# Side-chain replacements in a minibinder against RecX

The target was the regulatory protein RecX from Candidatus Gottesmanbacteria.

Target sequence: MDDEGLIKAKNYALRLIAIRPRSEREIKDKLTIYLRKKGLPGKLIEVVVSHLKEFDFINDTDFAKWWIMQRGTSAIRGSKIITLELKSKGVSSDIITELLPNPDDNQELEKAKIVISKSLRRKYSSFSPQIVKMKLANLLFRRGFTSQVIKKAIDETIQKS

Starting binder sequence: MKDDSKFDEEEYEFMIRFLRKLIKIADFFEKETDDDKKKKKYKKLKEKLESLLARVEEPYDNGKNDEELLVEFYQILKQVRAAFYEQ

Computed backbone of the complex, before any changes:
């Protein structure tokens, strides 16, 4: 039995986790590459992952909370795009719906209004109101907001001014 | 929408959970290694992490300073990285 291989695989995974939170899928992907390079059996992946989960070294809920927090630091994004990112990292839909607000709720509307106010700082002063609304709608769409939130945020922000 | 100098609740919870995780990792490597020099290194790292965790958990009425703690947190992450990747 390759007890040395199991120790090496666990140590490698723990070193990755010491840098930042990791999803279960990311750890499995990294272990796949590592084990292949070391000529170690792929079956070690599930043993290592089971141990990491048992002792709470990996936890997709903790990873998702961290991802949501750090994605909000640099730019305001809607729940729709963050959901797609978490899915690409292997986070389950049950976790995502527990942690992220409904993409049409008032929290999403308030985020969209903040994006609008930052964009209106003289960025569109030479355009007609109709063109400004269109440009804002496109920006909010790229930031991951729903059509319902986009329409309401623009109606409440632009029509009042 | 929170822009004060204190940690928001999400940053606070992350620091505490991640520090606890790092303490468990350092403890794991301390107990696993047969090299007395590495064992002492991991024990010392664990003690630094435990000290920082205790200070993060202190109430604000004890002169707690979040900016200083954040700087210390990132500096200790550099030490963690050095302990696990340079050797």
């Amino acid at each position: 039995m390759d007890d040395e291989g199991l120790i090496k695989a666990k140590n490698y995974a723990l070193r990755l986790i010491a840098i930042r939170p990791r999803s279960e899928r990311e750890i499995k992907d990294k272990l796949t590459i590592y084990l292949r390079k070391k000529g170690l059996p792929g079956k070690l992946i599930e043993v290592v992952v089971s141990h990491l989960k048992e002792f709470d070294f990996i936890n997709d809920t903790d990873f998702a909370k961290w991802w949501i927090m750090q994605r909000g630091t640099s730019a305001i994004r809607g729940s729709k795009i963050i959901t797609l990112e978490l899915k690409s990292k292997g986070v389950s839909s049950d976790i995502i719906t527990e942690l992220l607000p409904n993409p049409d709720d008032n929290q999403e509307l308030e985020k969209a209004k903040i994006v609008i106010s930052k964009s209106l700082r003289r960025k569109y002063s030479s355009f007609s109101p109709q063109i400004v609304k269109m440009k804002l709608a496109n920006l909010l769409f790229r930031r991951g907001f729903t059509s319902q939130v986009i329409k309401k945020a623009i109606d409440e922000t632009i029509q009042k001014s | 929408m929170k822009d004060d100098s204190k940690f928001d609740e999400e940053e606070y919870e992350f620091m505490i959970r991640f520090l606890r995780k790092l303490i468990k990792i350092a403890d794991f490597f301390e107990k696993e290694t047969d090299d007395d020099k590495k064992k002492k290194k991991y024990k010392k790292l664990k003690e630094k992490l435990e000290s920082l965790l205790a200070r993060v958990e202190e109430p604000y009425d004890n002169g707690k300073n979040d900016e200083e703690l954040l700087v210390e947190f990132y500096q200790i992450l550099k030490q963690v990285r050095a302990a696990f990747y340079e050797q």

All structures and outcomes here come from computation, so "improved" and "reduced" describe predictions and not measured affinities.

## Round 1: Glu11 to Leu, Phe28 to His, Phe29 to Leu

These three replacements in the binder's first helix sharply reduced predicted binding. In the parent, Glu11 lay against target Met69, Phe28 against target Leu14, and Phe29 across target Asn11, Leu14 and Arg15. The variant could not be placed reliably on RecX. Trading neighbouring phenylalanines for a polar ring and a smaller aliphatic group may have uncovered target Leu14, although no replacement was tested alone. The starting design remained the parent.

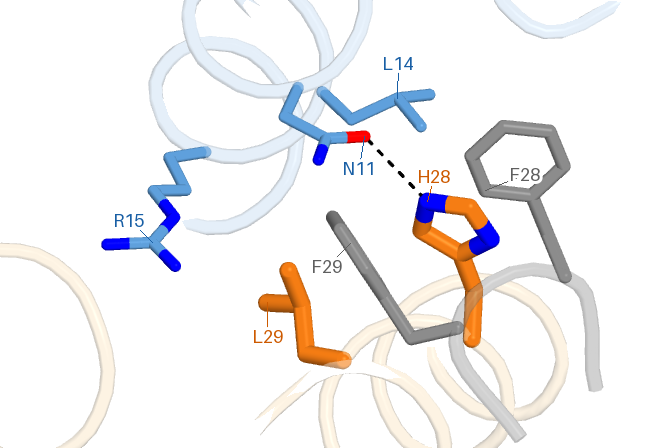
Binder Phe28 to His and Phe29 to Leu beside target Asn11, Leu14 and Arg15, with old side chains in gray, new ones in orange and target residues in blue. Each close-up shows one of several predicted models, with close polar atoms joined by dashes; the text follows the consensus of the predictions, so the two can differ.

## Round 2: Phe18 to Tyr

Predicted binding was essentially unchanged, and the replacement was not kept. Phe18, in the first helix, rested on the target's Arg20 and Pro21 loop. Tyrosine preserved that packing and added hydrogen bonds to the backbone of target Ile17, Ala18 and Arg20. Binder Lys21 also picked up target Asp56, and binder Arg81 reached target Ile19. However, backbone hydrogen bonds were lost between binder Lys24 and target Phe55, and between binder Phe84 and Tyr85 and target Arg15. The gains and losses may simply have cancelled.

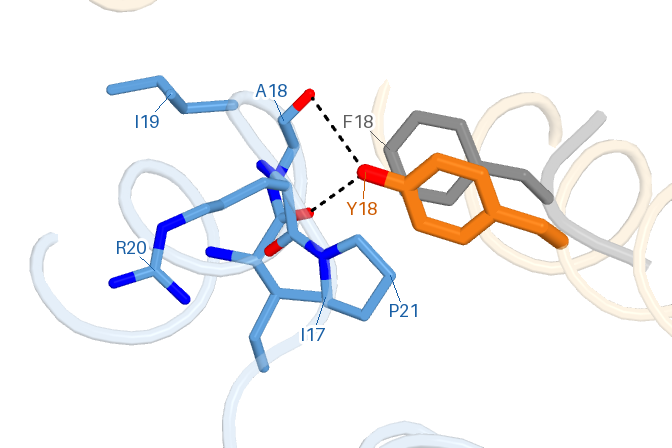
Binder Phe18 to Tyr, with target Ile17 through Pro21.

## Round 3: Glu32 to Tyr, Val80 to Asn

This pair was expected to reduce affinity greatly and was discarded. Glu32, in the first helix, had hydrogen-bonded to target Asn11, while Val80, in the third, had touched target Ala18. No dependable complex emerged for the variant. A polar amide is a poor partner for an alanine methyl group, and a bulky ring might not reproduce the glutamate's hydrogen bond, so either change could have contributed.

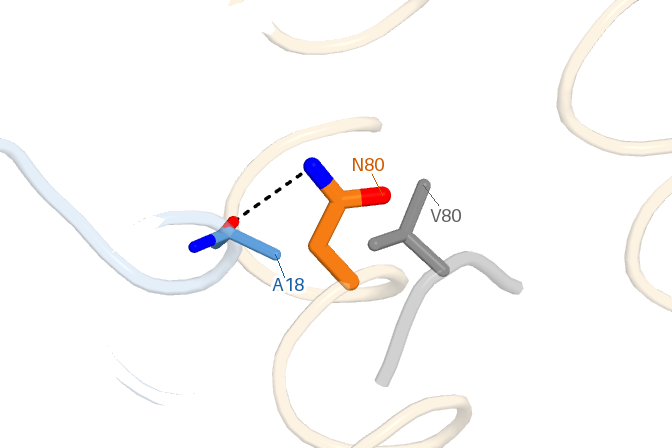
Binder Val80 to Asn, with target Ala18.

## Round 4: Phe18 to Leu, Val80 to Ala

Predicted binding fell steeply with these two replacements, leaving the parent in place. Both made a hydrophobic side chain smaller, one facing target Arg20 and Pro21 and the other facing target Ala18. The variant's position on RecX was uncertain. Leucine lacks the flat face that an aromatic ring offers to proline and arginine, which could have mattered, but this round alone could not separate the two changes.

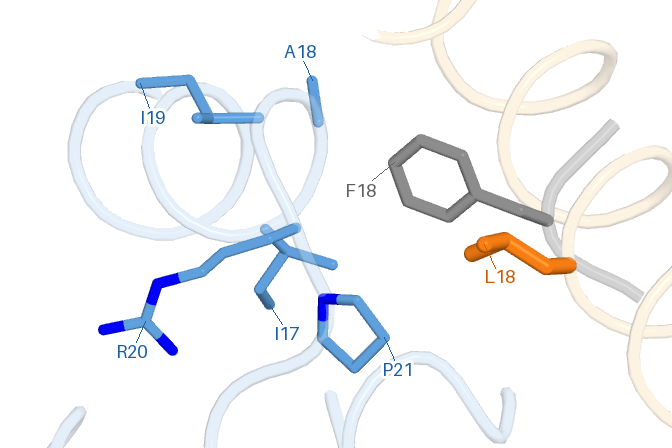
Binder Phe18 to Leu, with target Ile17 through Pro21.

## Round 5: Phe18 to His, Leu22 to Ala, Glu32 to Arg

The combination was expected to reduce affinity severely and was dropped. It put a smaller, more polar ring where Phe18 had met target Arg20 and Pro21, trimmed the leucine that covered target Ala18, and reversed the charge of the residue bonded to target Asn11. The model found no convincing way to dock it. With so much of the first helix altered, I could not single out a cause.

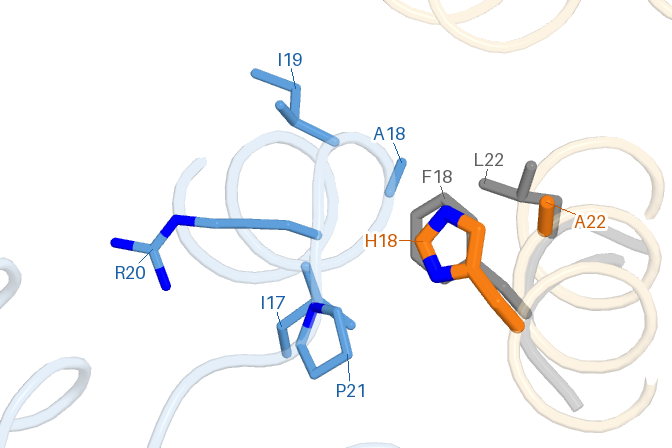
Binder Phe18 to His and Leu22 to Ala, with target Ile17 through Pro21.

## Round 6: Val80 to Ala

On its own, this replacement left predicted binding about the same, and it was not adopted. Alanine no longer kept up the valine's contact with target Ala18. Binder Ile25 also lost touch with target Ile17, and binder Phe29 with target Leu14. The valine contact therefore seemed dispensable. That shifted suspicion for the loss in round 4 onto Phe18 to Leu, either by itself or in combination with the alanine.

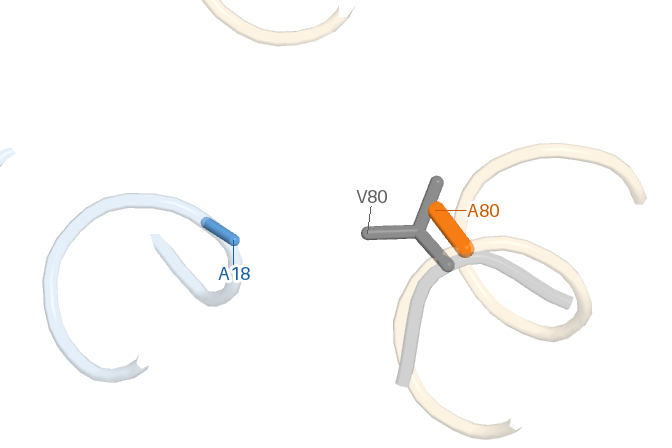
Binder Val80 to Ala, with target Ala18.

## Round 7: Met1 to Gly, Phe18 to Tyr, Tyr85 to Gln

Together these improved predicted binding, and the variant became the parent. Neither methionine nor glycine at the binder's N-terminus made a lasting contact with RecX. Tyr18 again bonded to the backbone of target Ile17, Ala18 and Arg20 while lying against Arg20 and Pro21. In the third helix, Tyr85 had packed against target Arg15 and Ile19 and bonded to the backbone of Arg15 and Leu16, whereas glutamine kept only the Ile19 contact.

Elsewhere, binder Phe28 gained target Asn11 and binder Arg81 gained target Ile19. Binder Lys21 left target Phe57, and binder Lys24 and Phe84 lost their backbone hydrogen bonds. Since Tyr18 alone had been neutral, the gain apparently needed at least one of the other replacements, though the contacts did not show why.

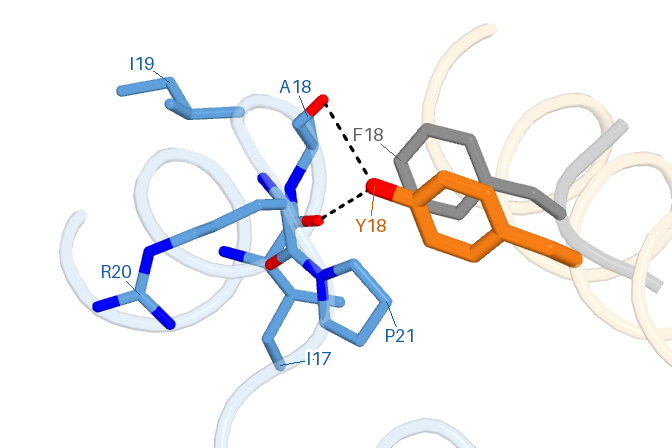
Binder Phe18 to Tyr, with target Ile17 through Pro21.

## Round 8: Lys48 to Arg

This replacement made no appreciable difference to predicted binding, so lysine stayed. Position 48 lay in the binder's second helix, where neither side chain engaged the target. Binder Phe84 lost its packing against target Arg15, without evident cost. Exchanging one positive residue for another away from the interface presumably gave RecX little to respond to.

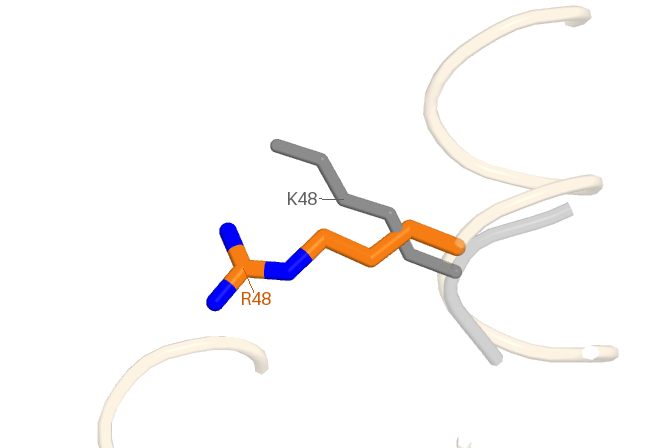
Binder Lys48 to Arg, with no target residue near enough to be drawn.

## Round 9: Phe14 to Gly, Val80 to Leu

A large reduction in predicted binding followed, and neither replacement was retained. Binder Phe14 had covered a hydrophobic patch formed by target Pro21, Trp66 and Met69, and the variant had no trustworthy binding mode. Glycine removed that side chain entirely and also tends to destabilize helices, making it a plausible cause. Still, the larger leucine could have crowded target Ala18.

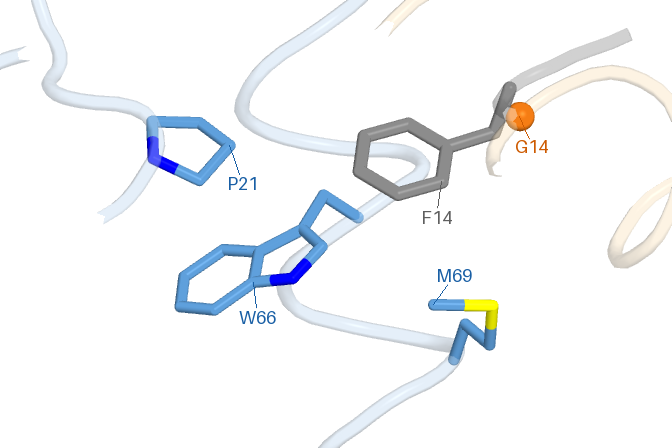
Binder Phe14 to Gly, with target Pro21, Trp66 and Met69.

## Round 10: Arg17 to Thr

This single replacement was expected to enhance affinity and was carried forward. In the parent, Arg17 reached from the first helix to form salt bridges with target Asp56 and Asp62. Threonine only grazed Asp62. Meanwhile, binder Glu13 formed a salt bridge with target Lys65, and binder Glu11 loosened its contact with target Met69.

Exposed salt bridges often contribute little, because their charges are already well solvated. In the starting design, the arginine had also sat near the like charge of target Lys65. Removing it may have made it easier for that lysine to pair with binder Glu13.

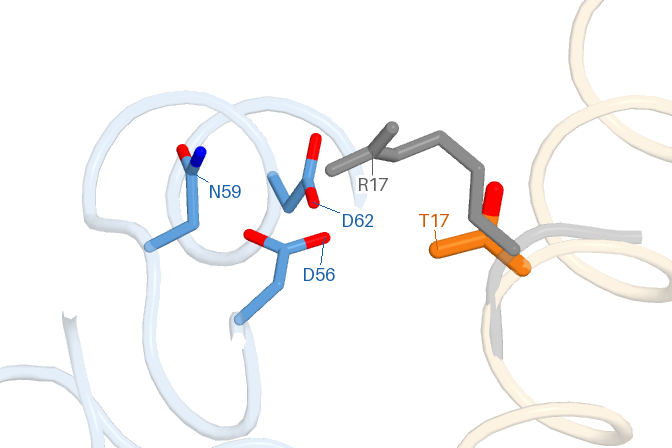
Binder Arg17 to Thr, with target Asp56, Asn59 and Asp62.

## Round 11: Glu11 to Ile, Glu32 to Trp

Predicted binding was reduced, and the parent kept both glutamates. Isoleucine at position 11 made only marginal contact with target Met69, just as glutamate had. Tryptophan at position 32 gave up the hydrogen bond to target Asn11 and merely brushed target Ile7, Asn11 and Arg15. Binder Tyr18 also lost its bond to the backbone of target Ala18. Sacrificing polar contacts for a large ring that found little to pack against could explain the decline, though the tryptophan was not tested separately.

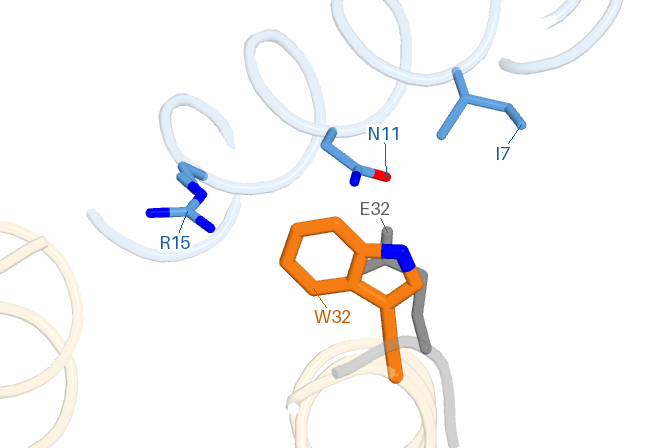
Binder Glu32 to Trp, with target Ile7, Asn11 and Arg15.

## Round 12: Glu10 to Asp

With this replacement predicted binding held level, and the parent stood. Both acids sat in the first helix at the fringe of the interface, scarcely reaching target Met69. Shortening the side chain preserved its charge and apparently removed nothing important.

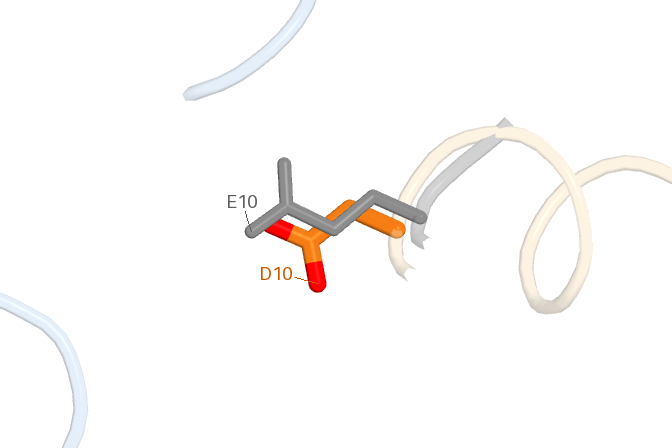
Binder Glu10 to Asp, with no target residue close enough to appear.

## Round 13: Ser5 to Lys

Affinity was expected to stay much the same, and lysine was not taken forward. Near the start of the first helix, neither residue held a contact with RecX. The added positive charge seemingly found nothing on the target to attract or repel.

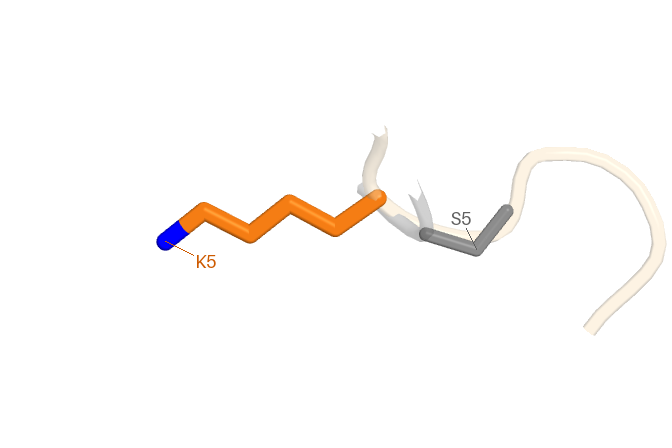
Binder Ser5 to Lys, with no target residue within drawing range.

## Round 14: Leu22 to Lys, Gln85 to Ser

These replacements greatly reduced predicted binding and were rejected. Binder Leu22 had covered target Ala18, and binder Gln85 had leaned on the adjacent target Ile19. The modelled arrangement of the variant was too uncertain to read. Lysine would have brought a charge to a nonpolar spot, while serine may have been too short to reach the isoleucine.

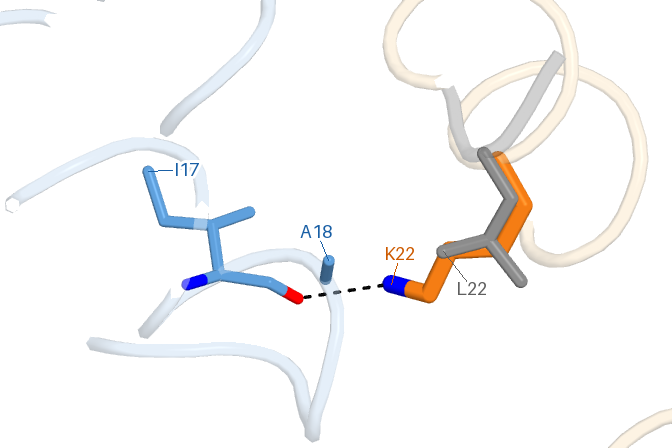
Binder Leu22 to Lys, with target Ile17 and Ala18.

## Round 15: Glu11 to Met, Phe14 to Ile

The pair improved predicted binding and gave a new parent. Methionine at position 11 packed against target Met69, which glutamate had only skimmed. Isoleucine at position 14 kept the phenylalanine's contacts with target Trp66 and Met69 but exchanged target Pro21 for Lys65. Binder Thr17 also settled against target Asp62.

A long, flexible, nonpolar side chain may have reached Met69 more readily than the isoleucine tried at position 11 in round 11. The smaller residue at position 14 may also have let the helix sit closer. Because they arrived together, neither could be credited alone.

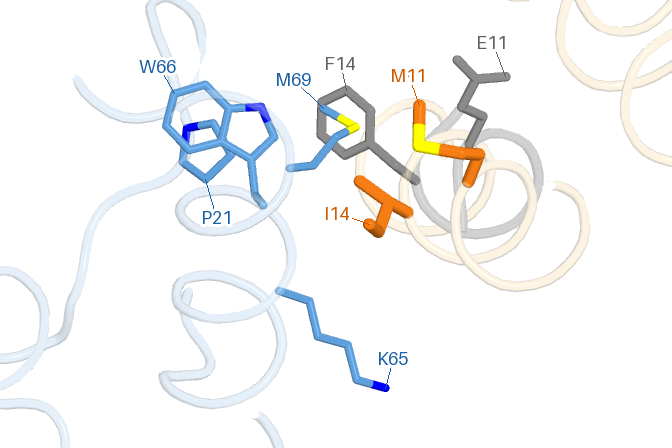
Binder Phe14 to Ile and Glu11 to Met, with target Pro21, Lys65, Trp66 and Met69.

## Round 16: Leu22 to Tyr, Ile25 to Met, Arg81 to Lys

This set was expected to reduce affinity substantially and was not kept. Locally, little seemed amiss. Tyr22 still touched target Ala18 and added a hydrogen bond to the backbone of target Ile17. Met25 met the same target residues as isoleucine had, namely Leu14, Ile17, Ala18 and Phe57, and Lys81 stayed against target Ile19.

The notable change was at binder Tyr18, which abandoned the backbone of target Ile17, Ala18 and Arg20. It instead packed against target Asp62 and bonded to the backbone of Asp62 and Phe63. The new tyrosine, one helical turn away, may have displaced it, although the other replacements could also have worsened the fit.

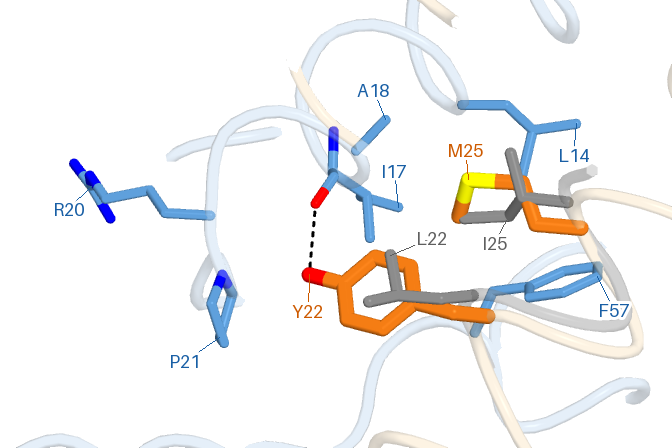
Binder Ile25 to Met and Leu22 to Tyr, with target Leu14, Ile17, Ala18, Arg20, Pro21 and Phe57.

## Round 17: Leu22 to Lys, Arg81 to Asn

Predicted binding dropped markedly, and the parent was retained. Leu22 had sat on target Ala18 and Arg81 alongside target Ile19, but the variant yielded no credible docking. Lysine at position 22 was shared with round 14, which strengthened the suspicion that a charge was unwelcome there. In both rounds, however, a side chain contacting target Ile19 had also been shortened.

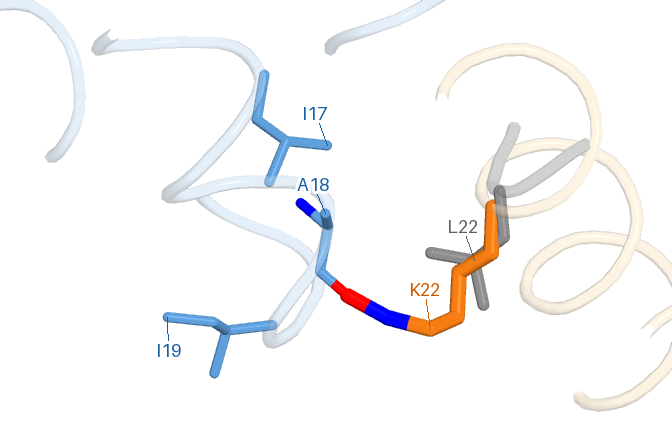
Binder Leu22 to Lys, with target Ile17, Ala18 and Ile19.

## The resulting design

The best design was the one from round 15, carrying Met1 to Gly, Glu11 to Met, Phe14 to Ile, Arg17 to Thr, Phe18 to Tyr and Tyr85 to Gln. Its interface was modelled with confidence, and its predicted binding was greatly improved over the start.

Final binder sequence: GKDDSKFDEEMYEIMITYLRKLIKIADFFEKETDDDKKKKKYKKLKEKLESLLARVEEPYDNGKNDEELLVEFYQILKQVRAAFQEQ

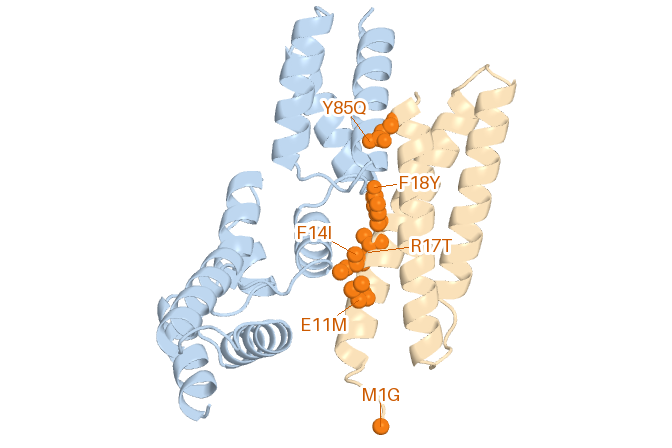
The final complex, with the target in pale blue, the binder in pale orange and side chains that differ from the start as orange spheres.

## What the predictions favored against RecX

The predictions favored a largely hydrophobic face along the binder's first helix. Met11 and Ile14 supplied nonpolar cover for target Met69, with Ile14 also reaching Trp66. An aromatic ring at position 18 suited target Arg20 and Pro21, and tyrosine could also bond to the nearby backbone. Binder Leu22 and Ile25 covered target Ala18, with Ile25 extending to Leu14, Ile17 and Phe57, while binder Phe28 and Phe29 lay over target Asn11 and Leu14. From the third helix, Arg81, Phe84 and Gln85 covered target Arg15, Ala18 and Ile19.

Polar residues bordered this face. Binder Glu13 paired with target Lys65, binder Lys21 with target Asp62, and binder Glu32 with target Asn11. At position 17, a small, neutral threonine was preferred to arginine despite the salt bridges lost. The replacements tried at binder positions 5, 10 and 48, and alanine at 80, mattered little.

The predictions argued against glycine at binder position 14, leucine or histidine at 18, replacing Leu22 with a tiny, charged or aromatic residue, giving up the Phe28 and Phe29 pair, and putting a large or positive side chain in place of Glu32. Each of those warnings came from combined replacements, so they were firmer for the combinations than for any single residue.